User: The target is 7-cyano-7-deazaguanine synthase from Bacillus, or possibly one domain of it. The site lies on helices and loops near its C-terminus.

Target sequence: MDTIVLLSGGVDSTALIEYHLTRKDNVSTLFIDYSQKSVNSEYQAAKAISGHYNVPFFKQNMESLVNETGEYKCRNAKFILTACGYLRKTSGLISLGIHTGSIYYDTTKEFVEDIQKLLDGYYGGTVKLVTPFLNYTKKQVYQYSLKTNLPLHLTFSCENSDSKPCGTCGSCIDRSMLNDLILNKKNK

Starting 64-residue minibinder: DLQQRLAKIYEMILENDDLTEEDKQQIRQIIAEAERAVKNAKSENERQYFEQQIEILKEILEAQ

Folding the sequences together gives this model.
Amino acid sequence: MDTIVLLSGGVDSTALIEYHLTRKDNVSTLFIDYSQKSVNSEYQAAKAISGHYNVPFFKQNMESLVNETGEYKCRNAKFILTACGYLRKTSGLISLGIHTGSIYYDTTKEFVEDIQKLLDGYYGGTVKLVTPFLNYTKKQVYQYSLKTNLPLHLTFSCENSDSKPCGTCGSCIDRSMLNDLILNKKNK
Amino acid sequence: DLQQRLAKIYEMILENDDLTEEDKQQIRQIIAEAERAVKNAKSENERQYFEQQIEILKEILEAQ
Repeated sequence: MDTIVLLSGGVDSTALIEYHLTRKDNVSTLFIDYSQKSVNSEYQAAKAISGHYNVPFFKQNMESLVNETGEYKCRNAKFILTACGYLRKTSGLISLGIHTGSIYYDTTKEFVEDIQKLLDGYYGGTVKLVTPFLNYTKKQVYQYSLKTNLPLHLTFSCENSDSKPCGTCGSCIDRSMLNDLILNKKNK
Repeated sequence: DLQQRLAKIYEMILENDDLTEEDKQQIRQIIAEAERAVKNAKSENERQYFEQQIEILKEILEAQ
């Protein structure tokens, strides 16, 4: 299946590439520049990861329309609709690395179902949103990354810094928790 | 390759309670390789990644 992976440079989105390559899908990656604080480091990571897997890499610029609280409304929906334009024959898979357990609508099973209804209206059922890790815990994604030898050294997971990870944002904390699984196993 | 060796060692650690002396020697070799990777890192992100792995592996050896 023709597949567009939404690649942000982090572990979760990198795991999508491996998942689809194992299924023999025809993978291309799409990085979206929406003027996020860490955009340059994310871009370099996404480019390096795509090169590691030897898959086509696309970049799309998007104007950042954040609200007064810094929130970018409808972000995942915009990414999915943008990715549809990269499908060669208006058919295939859009792959997104989200997990349930957040309060955000666009990380829920309901959102996946709602977007699929919208895509079915436009494409007649030829375009599917795929969220392979929706029901995975962070530990399960990390274990998958070890088992499949993901290029973790190429990944970048900071929201606040464009060079050195800040160590304090949610993405940095999540990355540190993946490493802590090893430490807690042996220190306890 | 270094990342592959790290992944295999971490899988072994997650699946087993005790390390053999052979395992510990392999960990010491990986630490040496990671220290070279820190010196040759192409980005601050890659340097920090390998620095964190070295710290983890040294703590594992100390706990033995």

Reply: All structures and binding outcomes here come from computation, not measurement. The binder meets the site mainly through helices 1 and 3. Edits are always in the binder, and residues numbered above 64 belong to the target.

User: In helix 1, Ala7 rests on Leu146, and in helix 3, Ile56 lies against Asn179, Ile182 and Leu183. Does the Ala7Asn/Ile56Val variant lose predicted affinity?

Reply: No, it gains predicted affinity and becomes the parent sequence. Asn7 keeps Leu146 and adds hydrogen bonds to Asn149 and the Leu150 backbone, while Val56 retains its neighbors. The amide's bonds plausibly help, though neither edit is tested alone.

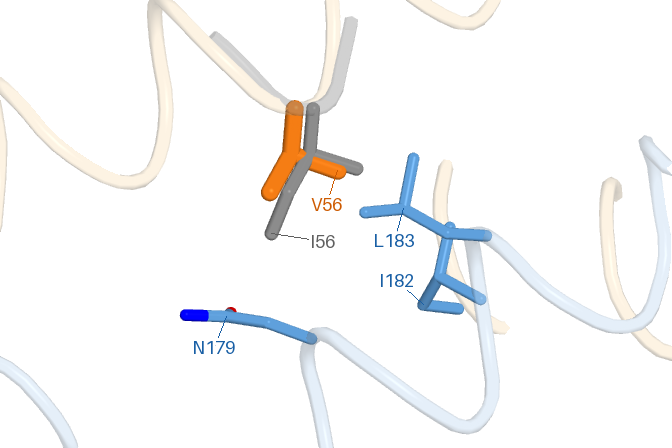
Ile56Val beside Asn179, Ile182 and Leu183, with the old side chain gray, the new one orange and target residues blue. These views use one predicted model apiece and draw its polar contacts as dashes; the text counts only contacts that most of the models share.

User: Tyr10 sits on Leu146 and Ile182, Ile13 meets Lys186, and Glu46 and Gln64 graze His153 and Lys186, respectively. Is Tyr10Met/Ile13Phe/Glu46Asp/Gln64Lys predicted to bind better or worse?

Reply: Far worse, with no reliable predicted pose. Losing the tyrosine ring from a hydrophobic patch may contribute, but the edits cannot be separated.

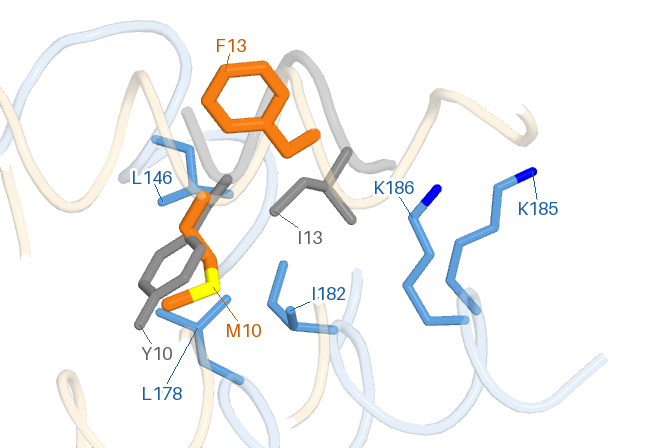
Tyr10Met and Ile13Phe overlaid on the earlier pose, near Leu146, Ile182 and Lys186.

User: Asn7 bonds to Asn149 and Leu150, Ile13 and the loop residue Leu19 touch Lys186, and Tyr49 in helix 3 covers Leu152 and His153. What does Asn7Ser/Ile13Arg/Leu19Met/Tyr49Thr do to predicted affinity?

Reply: It lowers it sharply, and the binder's placement is uncertain. Serine and threonine may be too short for the old contacts, and arginine could repel Lys186.

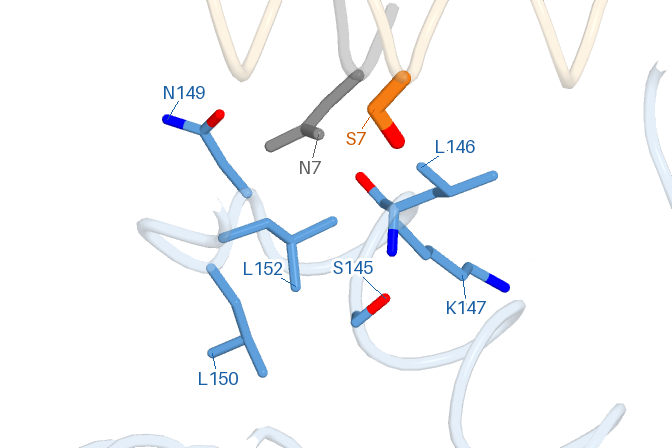
Asn7Ser overlaid on the earlier pose, near Leu146, Asn149 and Leu150.

User: In helix 3, Gln53 brushes Asn179, and Ile60 leans on Ile182 and Lys186. Does Gln53Ser/Ile60Gln lose predicted affinity?

Reply: Yes, a great deal of predicted affinity is lost. Ser53 makes no lasting contact, and Gln60 only skims Ile182. A polar amide probably suits that hydrophobic neighbor poorly, though Ser53 may share responsibility.

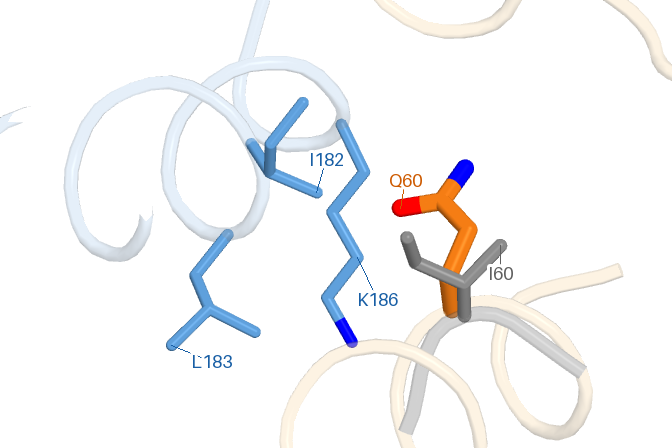
Ile60Gln beside Ile182, Leu183 and Lys186.

User: Along helix 1, Glu11 touches Lys147 and Ile13 touches Lys186. Does Glu11Lys/Ile13Glu make a better or a worse binder in the predictions?

Reply: A worse predicted binder, although Glu13 forms a salt bridge with Lys186 and a backbone hydrogen bond to Lys185. Lys11 leaves Lys147, perhaps repelled, and hardly reaches Leu146. Asn7 also loses its bond to Leu150.

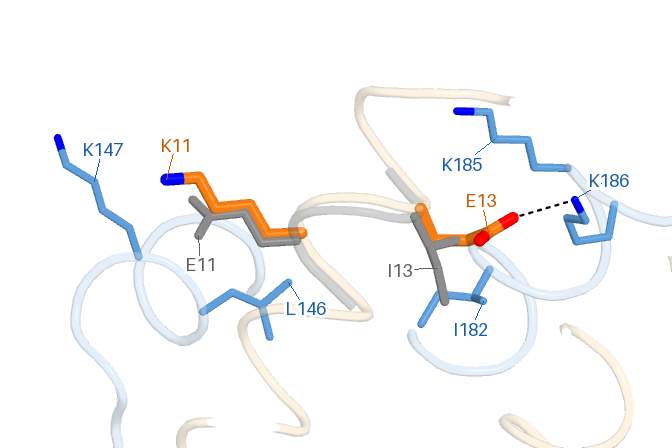
Ile13Glu and Glu11Lys near Leu146, Lys147, Lys185 and Lys186.

User: In the starting pose, loop residue Asp17 pairs with Lys185 and bonds to Lys186. Tyr49 covers Leu152 and His153, Gln53 brushes Asn179, and Val56 meets Asn179, Ile182 and Leu183. How does Asp17Tyr/Tyr49Gln/Gln53Gly/Val56Thr affect predicted affinity?

Reply: It drops steeply, and no dependable pose emerges. The edits remove a charge, strip away hydrophobic surface and put flexible glycine in a helix; any of these could hurt.

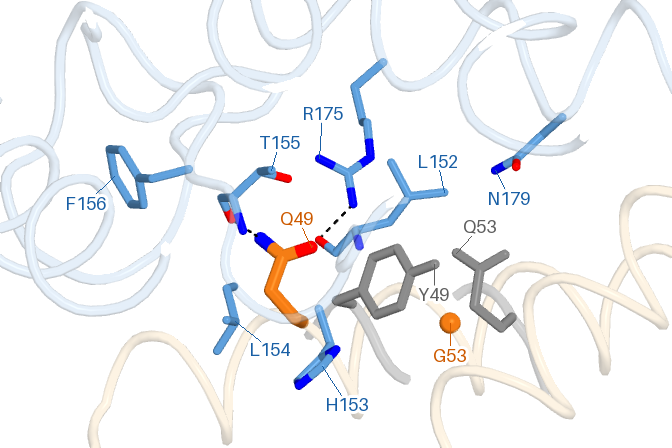
Tyr49Gln and Gln53Gly near Leu152, His153, Arg175 and Asn179.

User: Leu14 in helix 1 nestles against Leu181 and Ile182, and Tyr49 against Leu152 and His153. Does Leu14Thr/Tyr49Phe lose predicted affinity?

Reply: Yes, the predicted loss is large. Both replacements keep the same partners, so the contacts don't explain it. Smaller, more polar threonine may cover the hydrophobic pair less well, or the tyrosine hydroxyl may matter.

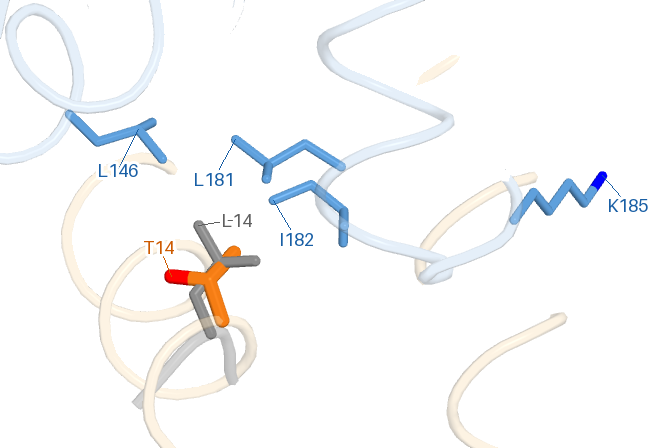
Leu14Thr beside Leu146, Leu181, Ile182 and Lys185.

User: Tyr10 sits on Leu146 and Ile182. Asn45 in helix 3 touches Phe156 and hydrogen-bonds to Arg175 and the Thr155 backbone. Is Tyr10Arg/Asn45Ala predicted to be better or worse?

Reply: Much worse, and the predicted docking is unreliable. Alanine cannot supply those side-chain bonds, and arginine brings charge to a hydrophobic patch, so either could be responsible.

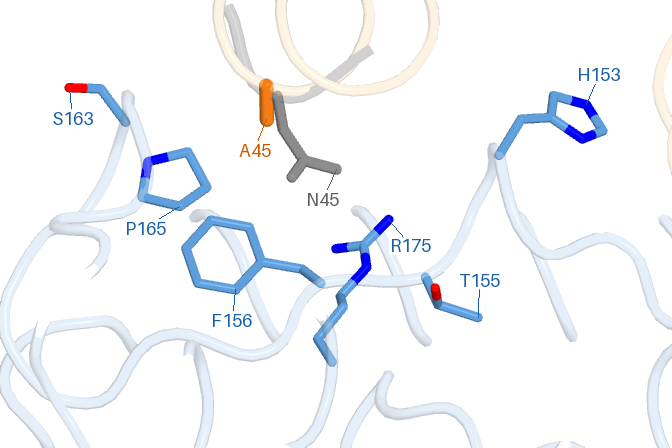
Asn45Ala overlaid on the earlier pose, near Thr155, Phe156 and Arg175.

User: Leu19 touches Lys186, and Asn45 engages Thr155, Phe156 and Arg175. What does Leu19Glu/Asn45Asp do to predicted affinity?

Reply: It reduces it greatly, despite a salt bridge from Glu19 to Lys186. Asp45 keeps Phe156, bonds to Ser157 and makes a backbone bond with Arg175, but loses Thr155. Aspartate lacks asparagine's side-chain hydrogen-bond donor, which may explain that loss.

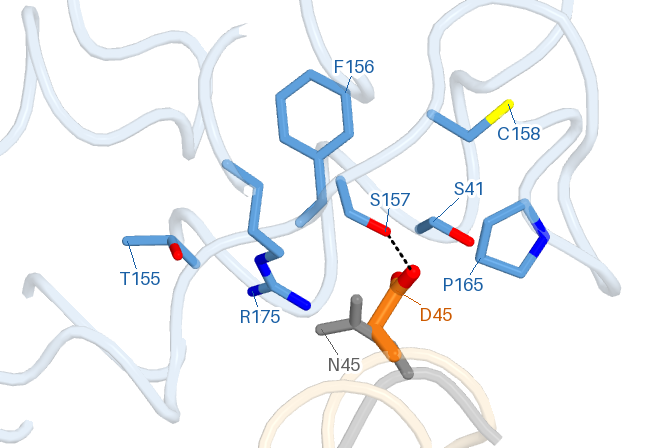
Asn45Asp among Thr155, Phe156, Ser157 and Arg175.

User: Glu55 and Ala63 in helix 3 have no consistent target contact. Does Glu55Lys/Ala63Gln lose predicted affinity?

Reply: No, predicted affinity is about the same, and the parent sequence stays. Lys55 remains clear of the target and Gln63 just grazes Leu183, so both positions seem peripheral.

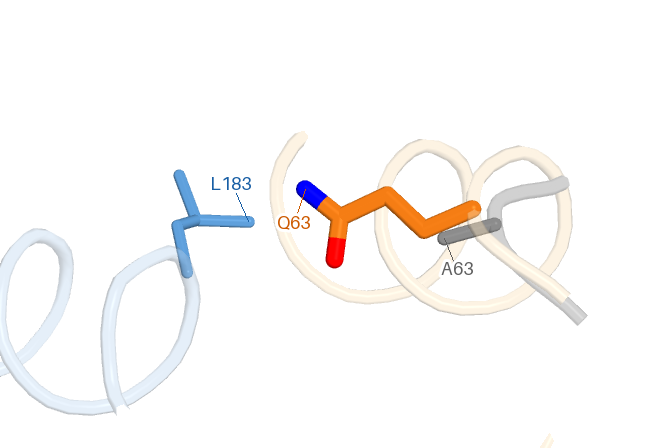
Ala63Gln beside Leu183.

User: Asn7 bonds to Asn149 and Leu150, Glu11 touches Lys147, loop residue Asp18 skims Lys186, and Tyr49 covers Leu152 and His153. Is Asn7Val/Glu11Lys/Asp18Tyr/Tyr49Ser a better or a worse predicted binder?

Reply: A far worse one, with no trustworthy predicted pose. Valine cannot make the amide's bonds, serine offers no ring, and lysine may repel Lys147. Their separate effects are unknown.

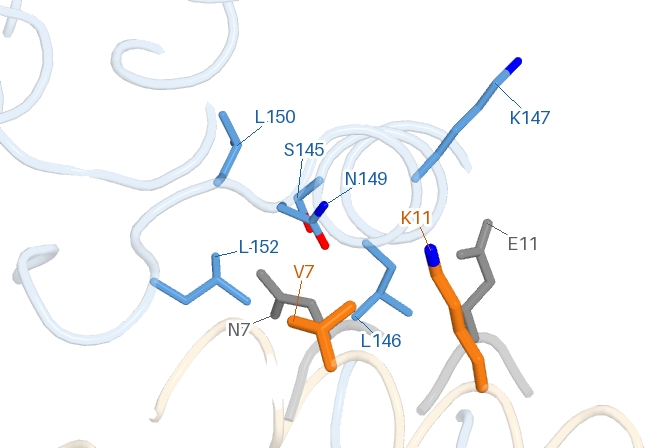
Asn7Val and Glu11Lys near Leu146, Lys147, Asn149 and Leu150.

User: Tyr10 sits on Leu146 and Ile182. In helix 3, Glu46 brushes His153, Gln48 meets Pro165, and Tyr49 covers Leu152 and His153. How does Tyr10Asn/Glu46Tyr/Gln48His/Tyr49Trp affect predicted affinity?

Reply: It lowers it. Asn10 and His48 keep the old partners, Tyr46 settles against His153, and Trp49 extends to Arg175. Small, polar Asn10 on hydrophobic residues is a possible cause, though unproven.

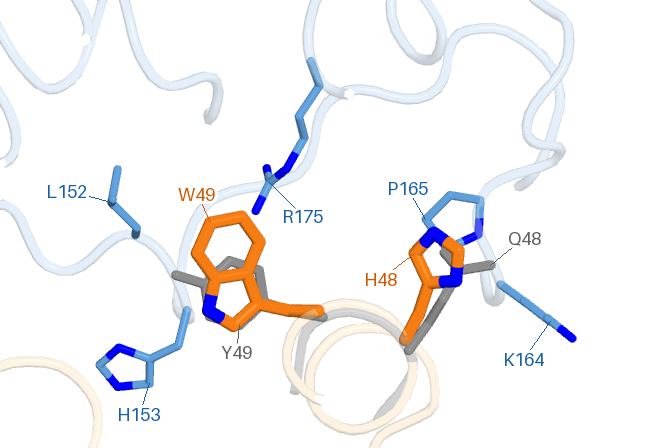
Tyr49Trp and Gln48His near Leu152, His153, Pro165 and Arg175.

User: Glu11 touches Lys147, and Leu14 meets Leu181 and Ile182. Does Glu11Tyr/Leu14Met lose predicted affinity?

Reply: No, predicted affinity is roughly preserved, and the parent sequence is kept. Tyr11 adds Leu146, while Met14 holds both partners and reaches Gln143. Both largely hydrophobic replacements seem tolerated, unless their effects cancel.

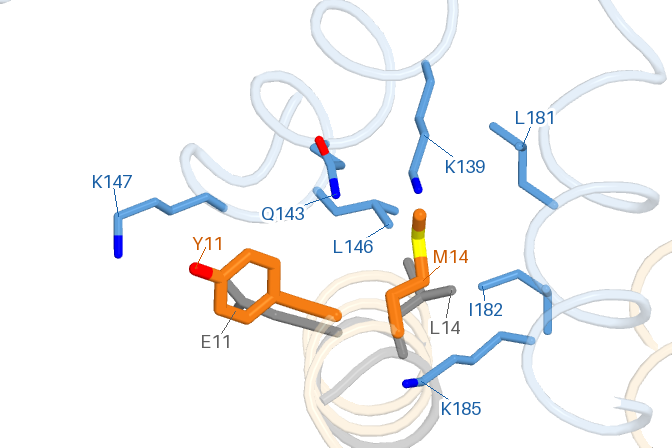
Leu14Met and Glu11Tyr near Gln143, Leu146, Lys147, Leu181 and Ile182.

User: With Glu11 against Lys147 and Tyr49 on Leu152 and His153, is Glu11Leu/Tyr49Trp predicted to bind better or worse?

Reply: Better, and the predicted gain makes it the parent sequence. Leu11 touches Leu146 and Lys147, and Trp49 spreads across Leu152, His153, Arg175 and Leu178. Broader hydrophobic burial probably helps. Trp49 also appears in an earlier, lower-ranked variant, without reaching Leu178, so it is no guarantee.

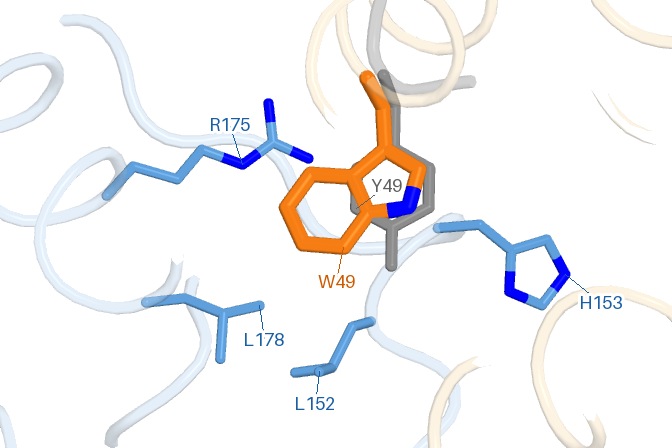
Tyr49Trp among Leu152, His153, Arg175 and Leu178.

User: Leu14 now meets Leu181, Ile182 and Lys185, and Val56 meets Asn179, Ile182 and Leu183. What does Leu14Trp/Val56Tyr do to predicted affinity?

Reply: It decreases it, even though Trp14 reaches out to Lys139, Gln143, Leu146 and Leu178. Tyr56 and Ile60 both lose Ile182, and Trp49 loses Leu178. The bulky rings may push neighboring side chains out of place.

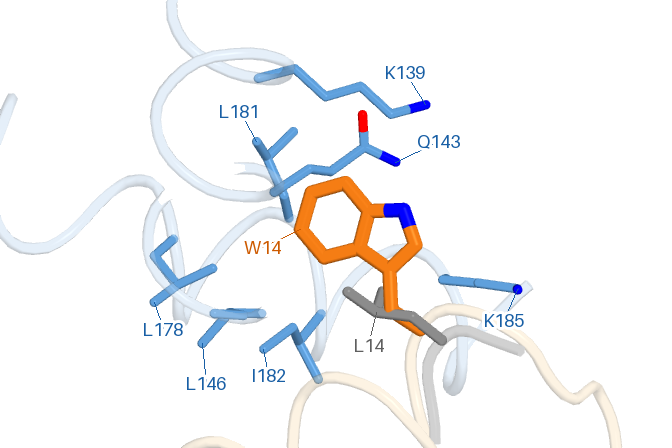
Leu14Trp among Lys139, Gln143, Leu146, Leu178, Leu181 and Ile182.

User: Gln4 in helix 1 touches Asn149, Gln48 touches Pro165 and bonds to its backbone, Ile60 leans on Ile182 and Lys186, and Ala63 has no stable contact. Does Gln4His/Gln48Tyr/Ile60Val/Ala63Gln lose predicted affinity?

Reply: No, predicted affinity rises, and this becomes the parent sequence. His4 hydrogen-bonds to Asn149, Tyr48 lies against Lys164 and Pro165, and the binder's Gln52 gains a bond to Asn179. Val60 grazes Ile182 and Leu183, and Gln63 grazes Leu183. The new bonds and the ring against proline are plausible contributors, none isolated.

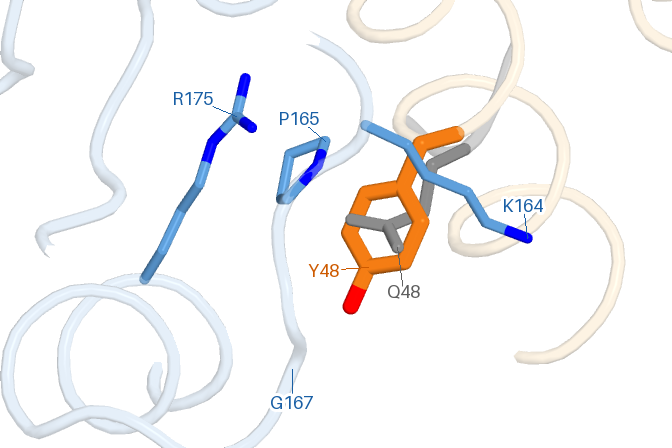
Gln48Tyr beside Lys164, Pro165, Gly167 and Arg175.

User: Asp1 and Leu2 stay clear of the target, His4 bonds to Asn149, and Trp49 spans Leu152, His153, Arg175 and Leu178. Is Asp1Ser/Leu2Ala/His4Gln/Trp49Pro a better or a worse predicted binder?

Reply: Far worse in the predictions. Ser1 and Ala2 remain unengaged, Gln4 scarcely meets Asn149, and Pro49 keeps only His153. Asn45 also loses Thr155, Phe156 and Arg175, suggesting that proline distorts helix 3 besides removing the large ring.

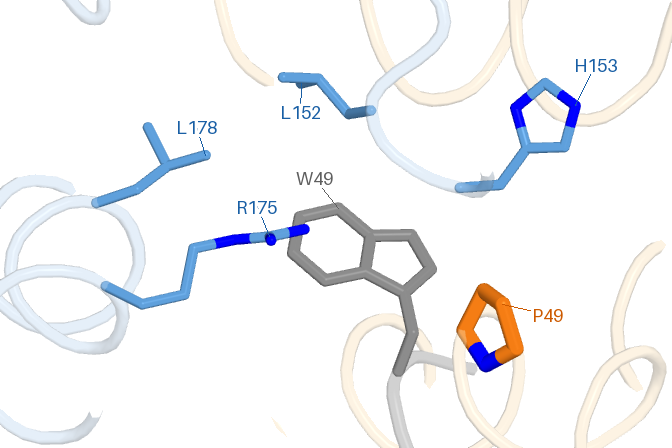
Trp49Pro near Leu152, His153, Arg175 and Leu178.

User: Tyr10 sits on Leu146 and Ile182, and Phe50 in helix 3 rests on His153. What does Tyr10Phe/Phe50Ile do to predicted affinity?

Reply: It lowers it substantially. Phe10 keeps both partners, but Ile50 drifts from the target, Trp49 loses Leu152, and Asn45 loses its bond to Arg175. Phe50 may brace this region, though the missing tyrosine hydroxyl could also matter.

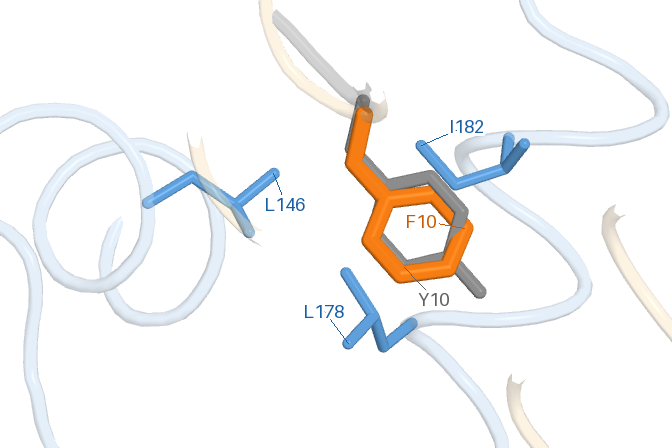
Tyr10Phe beside Leu146, Leu178 and Ile182.

User: Which design is best overall?

Reply: The one carrying Gln4His/Ala7Asn/Glu11Leu/Gln48Tyr/Tyr49Trp/Ile56Val/Ile60Val/Ala63Gln. It is predicted to bind far better than the start, with a confidently modelled interface.

Final sequence: DLQHRLNKIYLMILENDDLTEEDKQQIRQIIAEAERAVKNAKSENERYWFEQQIEVLKEVLEQQ

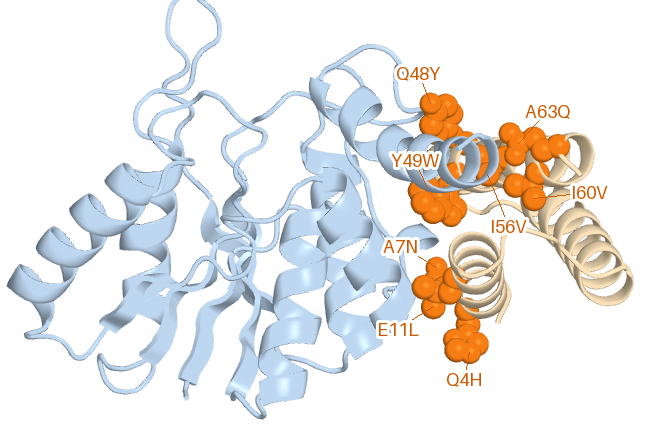
The final complex, with the target pale blue, the binder pale orange and side chains that differ from the start as orange spheres.

User: What does this target want from a binder?

Reply: The predictions favor hydrophobic coverage with well-placed, uncharged hydrogen-bonding groups, though every variant combines edits, so each preference is an inference. On helix 1, they favor Tyr10 over Leu146 and Ile182, leucine at 11 beside Leu146 and Lys147, and a medium hydrophobic residue at 14 against Leu181 and Ile182. His4 and Asn7 bond to Asn149, and Asn7 also to the Leu150 backbone.

On helix 3, they favor Asn45 bonding to Thr155 and Arg175, Tyr48 against Pro165, a large aromatic residue at 49, ideally tryptophan reaching Leu178, and Phe50 on His153. Compact hydrophobic side chains suit 56 and 60, near Ile182 and Leu183.

They disfavor replacing Tyr10 or Asn45, small residues or proline at 49, lysine at 11, glutamine at 60, and bulky rings at 14 and 56 together. New salt bridges to Lys186 do not rescue the variants that carry them.